Our target today is the ribonuclease VapC from Leptospira, the toxin half of a toxin-antitoxin pair. Here is its sequence: MKLLVDTSVWSEALRRKGKTLKSEETFLYQIIQTEDDISVTGIILQEILTGIREPKIFSEIEEQFRYFTFLSPSERDHIEAAKLRNALSKKGIVLATIDALIAQLAITYNLILATYDNDFLRLSGITKLKTLNFEDYKKSKRKRNID

The binder is a 65-residue minibinder, and we start from this one: SMPPRDELMRRLRELKRAADESDDPELAELVDRVIRIGLAYLFTGAEDPKLESKIRAVERVVARL

Predicted starting complex, target first:
């Protein structure tokens, strides 16, 4: 699968310190171990790094993002995101400017948006956006790996 | 036990460099597998008790080049 991994998925993994959820039970862990094509875009990277106050940890995380595909929006991508946002607004659906860009990048580059955010999940039935939540991912993974 | 984080990052970088320079698809696959385990640890804290031995095994392959 070709994935664009949303901030909500990264944040779950980075916040697990002392939580009841084991690291192996996170969406991000499963994606990193299994999927070959993982993308992140600039605003997602910025959101992840903004919460990291320790300079050494910041540098470690920053360096590790070089192992993922970095997706840089073109001028055309921003224009198409505006069109998407306007089309949704005419249907009574308000999507934040940044979320419209993320959704449009997934559409344009034929990526599946891995996310916990219901604002994205509800769009898959009414746009060309393909989404993947963790429950459906776990079901799909069990079918591919019967061990 | 898990290697220190700085040491792990250095070793993964060196393995990646060696794989890229070799143009060997089998070495690239071996290196990719240990990089994925290392990244999972760095991002999630998920420990693999066999990570050190897996890294050393790939490092031995690289050393024969």
């Amino acid at each position: 699968m070709k994935l664009l991994v949303d901030t909500s998925v990264w944040s779950e993994a980075l916040r697990r310190k002392g939580k009841t959820l084991k690291s192996e039970e996170t969406f991000l862990y499963q994606i990193i171990q299994t999927e070959d094509d993982i993308s992140v875009t600039g605003i997602i990277l910025q959101e992840i790094l903004t919460g990291i106050r320790e300079p050494k940890i910041f540098s470690e995380i920053e360096e590790q993002f070089r192992y993922f595909t970095f997706l840089s929006p073109s001028e055309r991508d921003h224009i198409e995101a505006a069109k998407l946002r306007n089309a949704l607004s005419k249907k009574g659906i308000v999507l934040a400017t940044i979320d419209a860009l993320i959704a449009q990048l997934a559409i344009t580059y034929n990526l599946i948006l891995a996310t916990y955010d219901n604002d994205f999940l509800r769009l898959s039935g009414i746009t060309k956006l393909k989404t993947l939540n963790f429950e459906d991912y776990k079901k799909s993974k069990r079918k591919r790996n019967i061990d | 036990s898990m290697p220190p984080r700085d040491e792990l990052m250095r070793r993964l970088r060196e393995l990646k460099r060696a794989a890229d320079e070799s143009d060997d698809p089998e070495l690239a696959e071996l290196v990719d597998r240990v990089i994925r385990i290392g990244l999972a640890y760095l991002f999630t804290g998920a420990e693999d008790p066999k990570l050190e031995s897996k890294i050393r095994a790939v490092e031995r392959v690289v050393a024969r080049l």

The site on the target is mostly helical. W10, A13, L14, L28, Y29 and I32 offer nonpolar and aromatic surface, with Y67 and F68 further along. Beside them lies a charged stretch with E60, E63 and R66, and E35 and D36 add acid at a loop. The binder meets this with two helices. On its helix 1, R5 and R13 form salt bridges with the target's E60 and E63, and M9 sits between them against both acids. On its helix 2, F43 is buried among W10, L28, I32, Q64, F65 and F68, while R36 bonds to the target's backbone at I32 and E35. No experiment stands behind what follows: the structures are computed, and every effect on binding is a model's prediction. Each design is compared with the best one so far, which I call the reference.

We begin near the end of the binder's helix 2. T44->W: a worse binder, the model predicts. In the reference, T44 is a small side chain resting on the target's Y29. The model finds no reliable placement for the tryptophan, so there is no new contact to interpret. Possibly the bulk is hard to fit here. The reference stays.

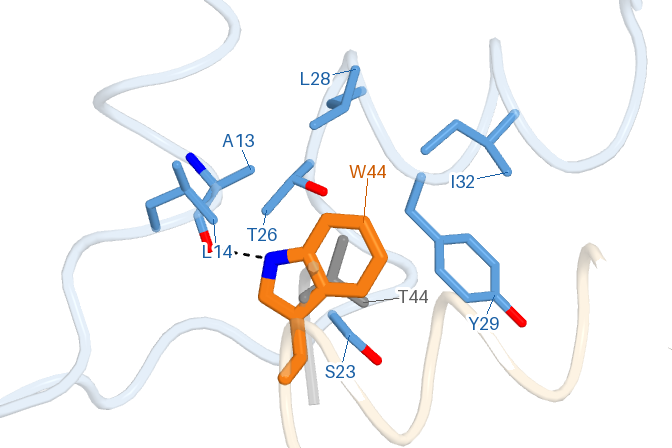
Close-up of T44->W on the binder, old side chain gray and new one orange, with target residues including S23, L28 and Y29 in blue. The close-ups each come from a single predicted structure, whose polar contacts are dashed; the text goes by what most predictions agree on, which may be fewer bonds.

Next, the middle of helix 2. Owing to I37->L, the complex is predicted to stay intact, about as strong as before. I37 only grazes the target's Q33, whereas L37 rests on both Y29 and Q33. The side chains are alike in size and both nonpolar, which may be why the extra contact changes so little. The reference is kept.

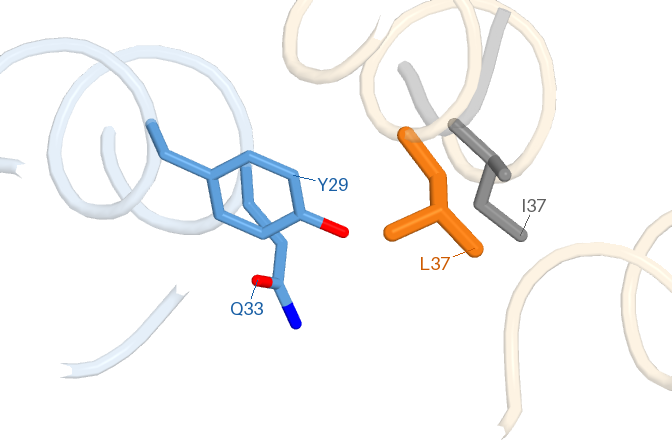
Close-up of I37->L on the binder, near the target's Y29 and Q33.

Now the residue buried deepest in the groove. Introducing F43->L into the binder greatly increases its predicted affinity for the target. F43 touches W10, L28, I32, Q64, F65 and F68; L43 keeps W10, I32, Q64 and F68 and lets go of the other two. So the gain comes with fewer contacts, not more. A smaller nonpolar side chain may simply suit this pocket better. L43 is carried forward, and this design becomes the reference.

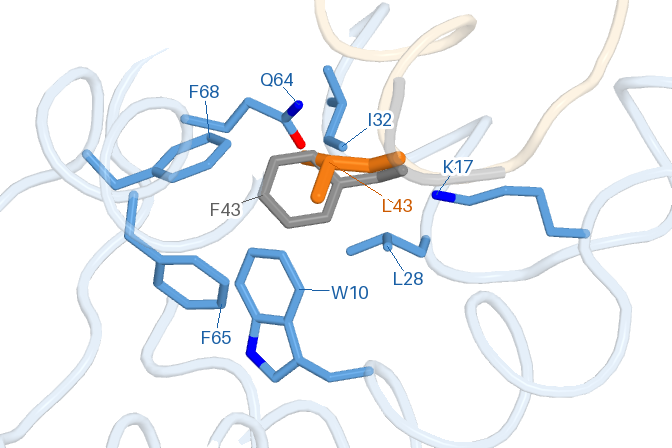
Close-up of F43->L on the binder, among the target's W10, I32, Q64 and F68.

The following design changes two positions, one on each helix. R13->T with R33->Y: a much worse binder, by prediction. R13 makes a salt bridge with the target's E63, and its backbone bonds to Y67. T13 loses both and just brushes R66 and Y67. Position 33 has no steady contact before or after. The lost charge pairing is a likely cause, but the two substitutions are not separated here. Neither is kept.

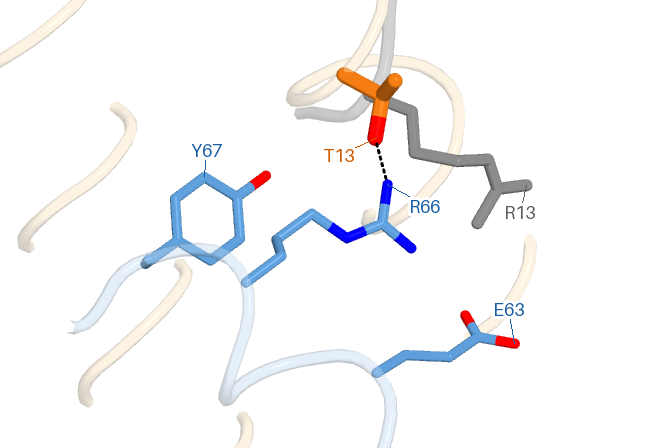
Close-up of R13->T on the binder, facing the target's E63, R66 and Y67.

The same helix 1 position comes up again, this time alone. Owing to R13->M, the complex weakens in the model's prediction. The salt bridge with E63 goes again, and M13 settles against Y67 instead. Methionine has no charge to offer an acid, so that nonpolar contact probably does not make up for the loss. The reference is unchanged.

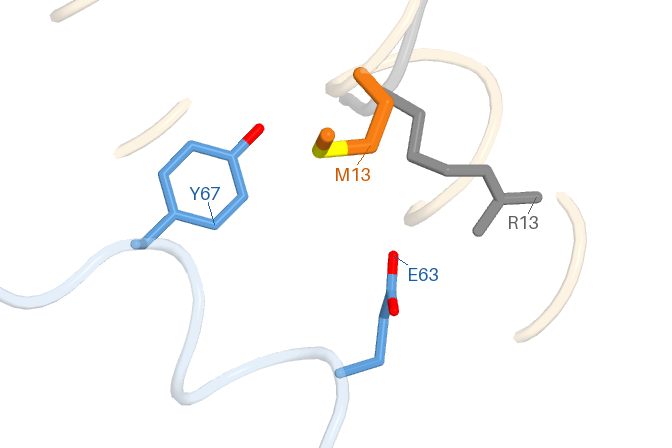
Close-up of R13->M on the binder, with the target's E63 and Y67.

Two turns earlier on helix 1 sits R5. Introducing R5->L sharply decreases the binder's predicted affinity for the target. R5 pairs with the target's E60, though the target's K17, also positive, is close by. L5 turns to I57 instead. In the model R13 picks up a salt bridge with E60, yet the design still falls well short. Leucine cannot pair with an acid, and that is the plainest explanation. The reference stands.

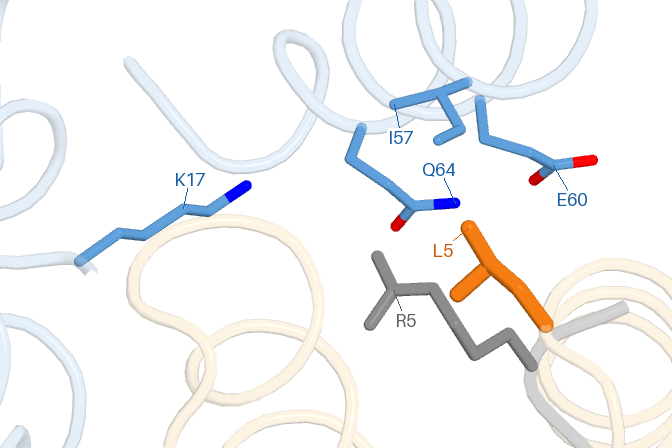
Close-up of R5->L on the binder, near the target's K17, I57 and E60.

Now the loop just after helix 2. G45->L: a much worse binder, as predicted. Glycine has no side chain, and here it only grazes K17 and G18 on the target. The model cannot place the leucine reliably, so the contacts leave the result unexplained; lack of room for a side chain is one possibility. Glycine stays.

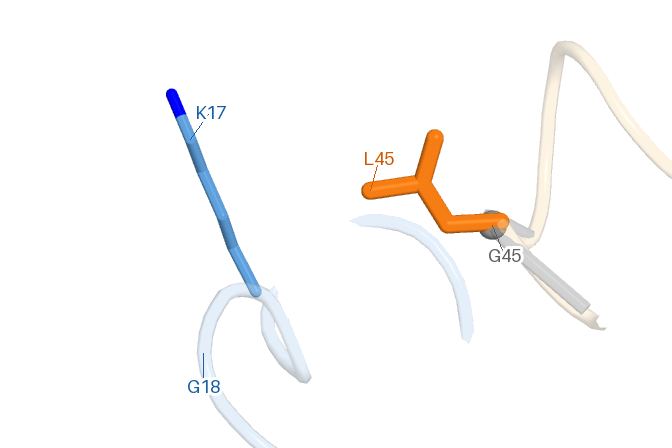
Close-up of G45->L on the binder, beside the target's K17 and G18.

Back to helix 1, between the two arginines. Owing to M9->I, the complex strengthens, the model predicts. Both side chains lie against the same two target residues, E60 and E63, so the direct contacts do not account for the gain. Elsewhere, R36 now forms a salt bridge with the target's D36, which may contribute. I9 is carried forward alongside L43, and we have a new reference.

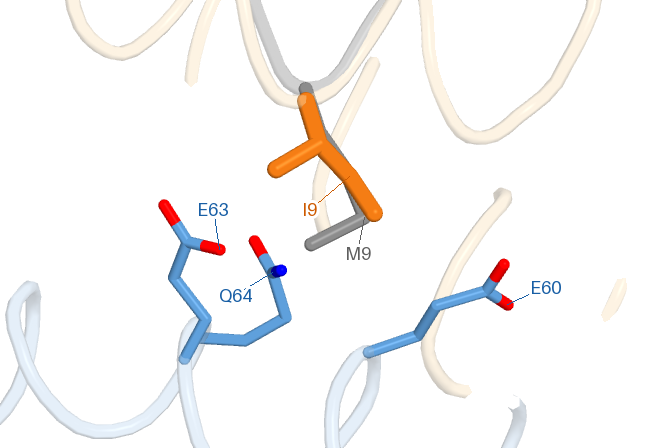
Close-up of M9->I on the binder, against the target's E60 and E63.

Another pair follows, at the end of helix 2 and in the loop beyond. Introducing L42->Y and E47->Q into the binder greatly decreases its predicted affinity for the target. L42 rests on the target's Q64, and E47 hardly reaches E24. Neither new side chain is placed with confidence, so the model offers no contact-based reason, nor can we say which substitution does the harm. Both are dropped.

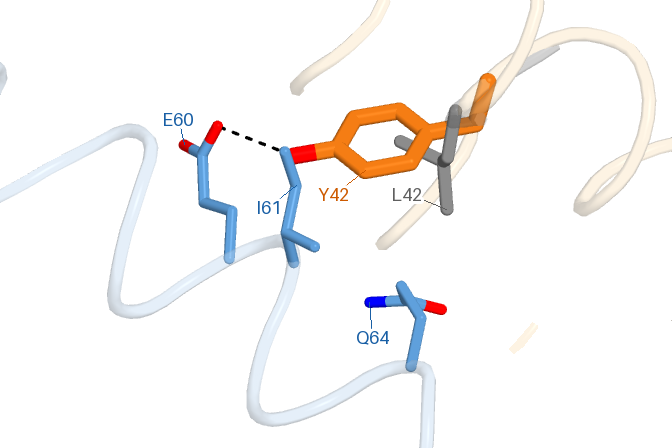
Close-up of L42->Y on the binder, by the target's E60, I61 and Q64.

We return to position 9. I9->H: a much worse binder, in the model's estimate. I9 touches E60 and E63, while H9 keeps only E63. Histidine is polar where isoleucine is not, and this spot may prefer a nonpolar side chain. I9 remains in the reference.

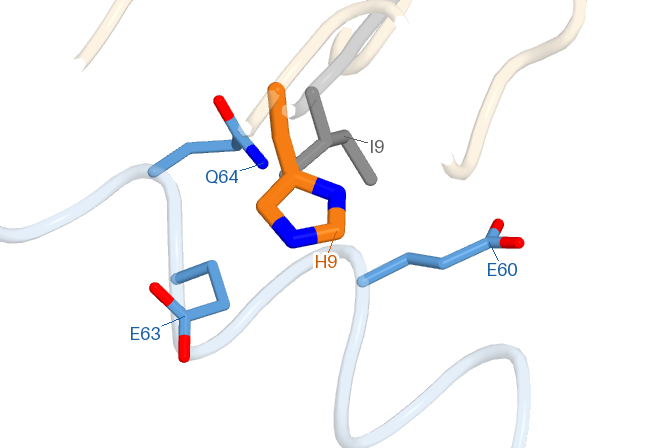
Close-up of I9->H on the binder, near the target's E60 and E63.

On helix 2, consider R36. Owing to R36->Y, the complex is predicted to weaken badly. R36 bonds through its side chain to the target's backbone at I32 and E35, and pairs with the acid D36. Y36 makes broad contact instead, with I32, E35, D36, I38 and F68, but the charge pairing is gone. Tyrosine is neutral, so it cannot replace that salt bridge. The arginine stays.

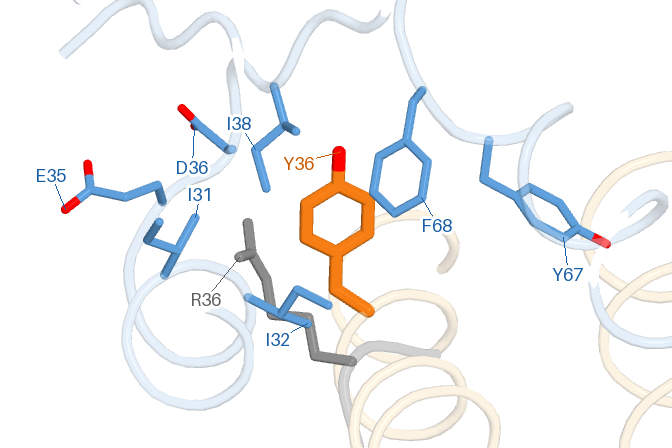
Close-up of R36->Y on the binder, among the target's I32, E35, D36 and F68.

Position 9 once more. Introducing I9->L into the binder greatly decreases its predicted affinity for the target. L9 touches E60 and E63, just as I9 does, so its own contacts do not explain the drop. The two side chains are the same size and differ only in where they branch. Elsewhere the salt bridge between R36 and the target's D36 disappears, though whether that matters most is unclear. Isoleucine is kept.

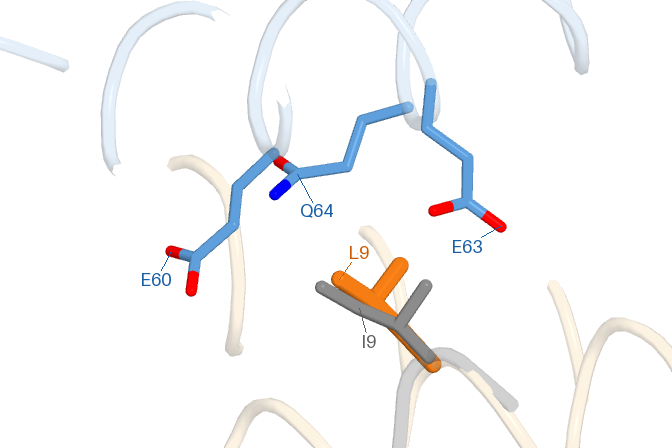
Close-up of I9->L on the binder, against the target's E60 and E63.

Now position 37 again, where leucine made no real difference. I37->R: a worse binder, by the model's prediction. Old and new side chains alike only graze the target's Q33, so the contacts say little. Perhaps a charged side chain is less welcome here than a nonpolar one. The reference holds.

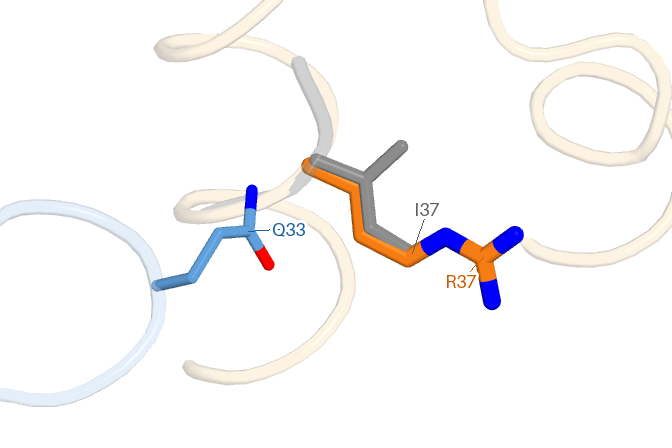
Close-up of I37->R on the binder, near the target's Q33.

And the loop glycine again. Owing to G45->H, the complex weakens greatly in the prediction. G45 grazes S23 on the target, and H45 grazes R16, so nothing solid is gained. Further off, R13 loses its backbone bond to Y67. As with leucine, a side chain may be unwelcome at this spot. G45 stays.

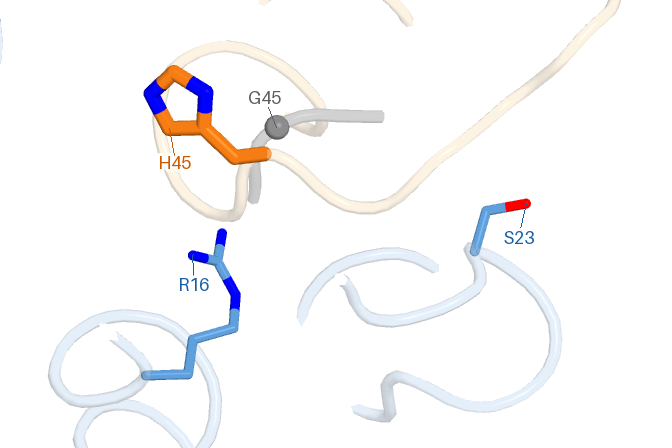
Close-up of G45->H on the binder, by the target's R16 and S23.

The next design changes both helices at once. Introducing R13->Y and A40->N into the binder increases its predicted affinity for the target. Y13 gives up the salt bridge with E63, but still lies against R66, and its backbone still bonds to Y67. It also removes a positive charge from beside R66. N40 hydrogen-bonds to Q33 and to the backbone of Y29, which alanine's side chain cannot do. Those polar bonds may well help, but the pair is not split, so neither substitution gets the credit. Both are carried forward in a new reference.

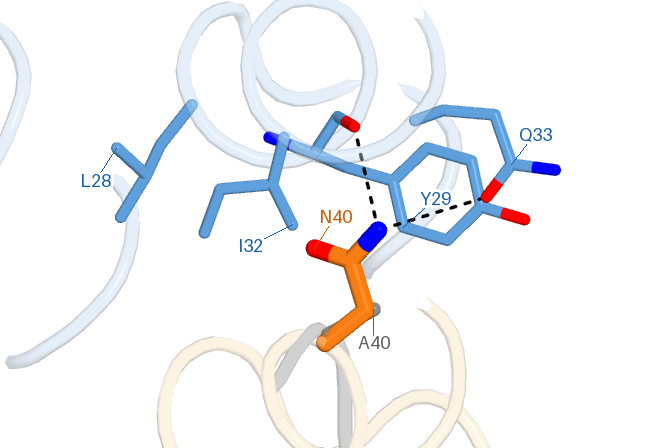
Close-up of A40->N on the binder, with the target's Y29, I32 and Q33.

With that reference, position 36 is tested again. R36->M: a much worse binder, the model predicts. The salt bridge with D36 and the side-chain bonds to the backbone of I32 and E35 all vanish, and M36 only skims I32 and Q33. Methionine is uncharged and has little to offer an acid. The arginine remains.

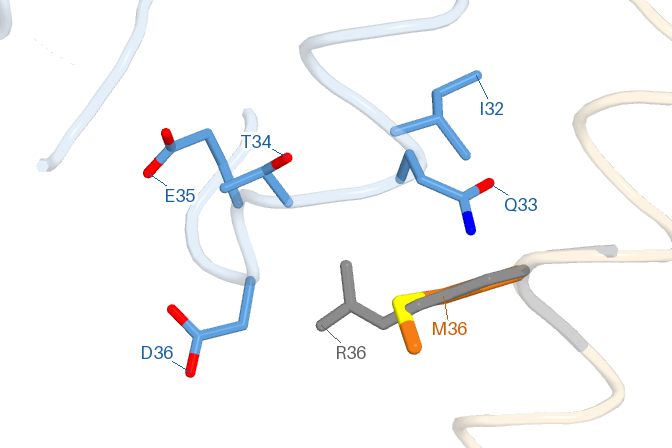
Close-up of R36->M on the binder, near the target's I32, Q33, E35 and D36.

Tyrosine also gets a second hearing, now beside Y13 and N40. Owing to R36->Y, the complex is again expected to weaken greatly. Y36 touches D36 but forms no salt bridge with it, and the bonds to the backbone of I32 and E35 are lost. The explanation from the earlier background, a missing positive charge, fits here too. The reference is unchanged.

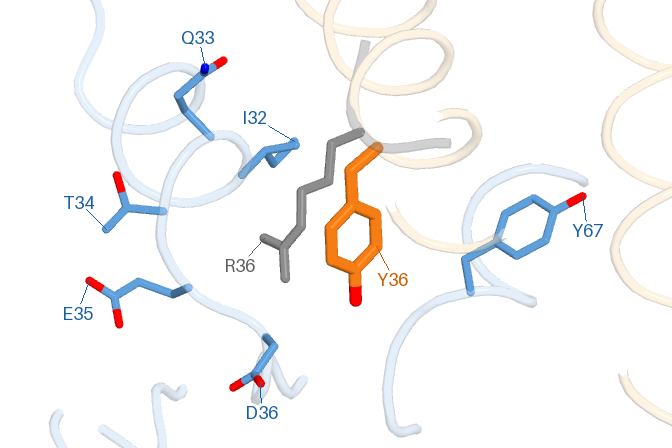
Close-up of R36->Y in the binder that carries Y13 and N40, with the target's I32, E35 and D36.

So the best design overall is the one with M9->I, R13->Y, A40->N and F43->L, predicted to bind far better than the start: SMPPRDELIRRLYELKRAADESDDPELAELVDRVIRIGLNYLLTGAEDPKLESKIRAVERVVARL

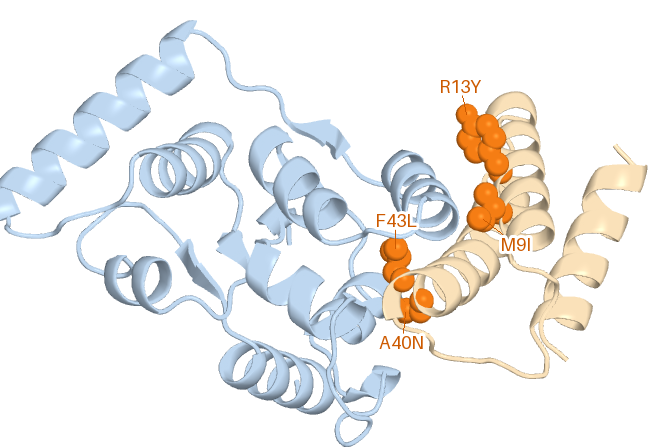
The whole complex, target pale blue and binder pale orange, with the substituted side chains at positions 9, 13, 40 and 43 as orange spheres.

What does this target want from a binder, then? The predictions favor positive charge where the target is acidic and can be paired. R36, facing D36 and the backbone of I32 and E35, is the clearest case: neither tyrosine nor methionine replaces it. R5, facing E60, looks similar, though only leucine is tried there.

Position 13 is subtler. Threonine, tested with a second change, and methionine both do worse than arginine, yet tyrosine is accepted when it arrives with N40. So a salt bridge to E63 is not strictly required, but what tyrosine does alone remains open. Likewise, asparagine at 40 looks promising for its bonds to Y29 and Q33, with the same doubt.

In the groove lined by W10, I32, Q64 and F68, the predictions favor leucine at 43 over the larger phenylalanine. Against E60 and E63, position 9 wants isoleucine; methionine is weaker, and histidine and leucine much weaker, so even a close relative is not a safe swap.

Finally, what to avoid: tryptophan at 44, arginine at 37, where leucine is harmless, and leucine or histidine in place of the glycine at 45. Leave L42 and E47 alone too, at least as a pair. And more contact is not always better: F43->L gains while touching less, and R36->Y fails even when it touches more.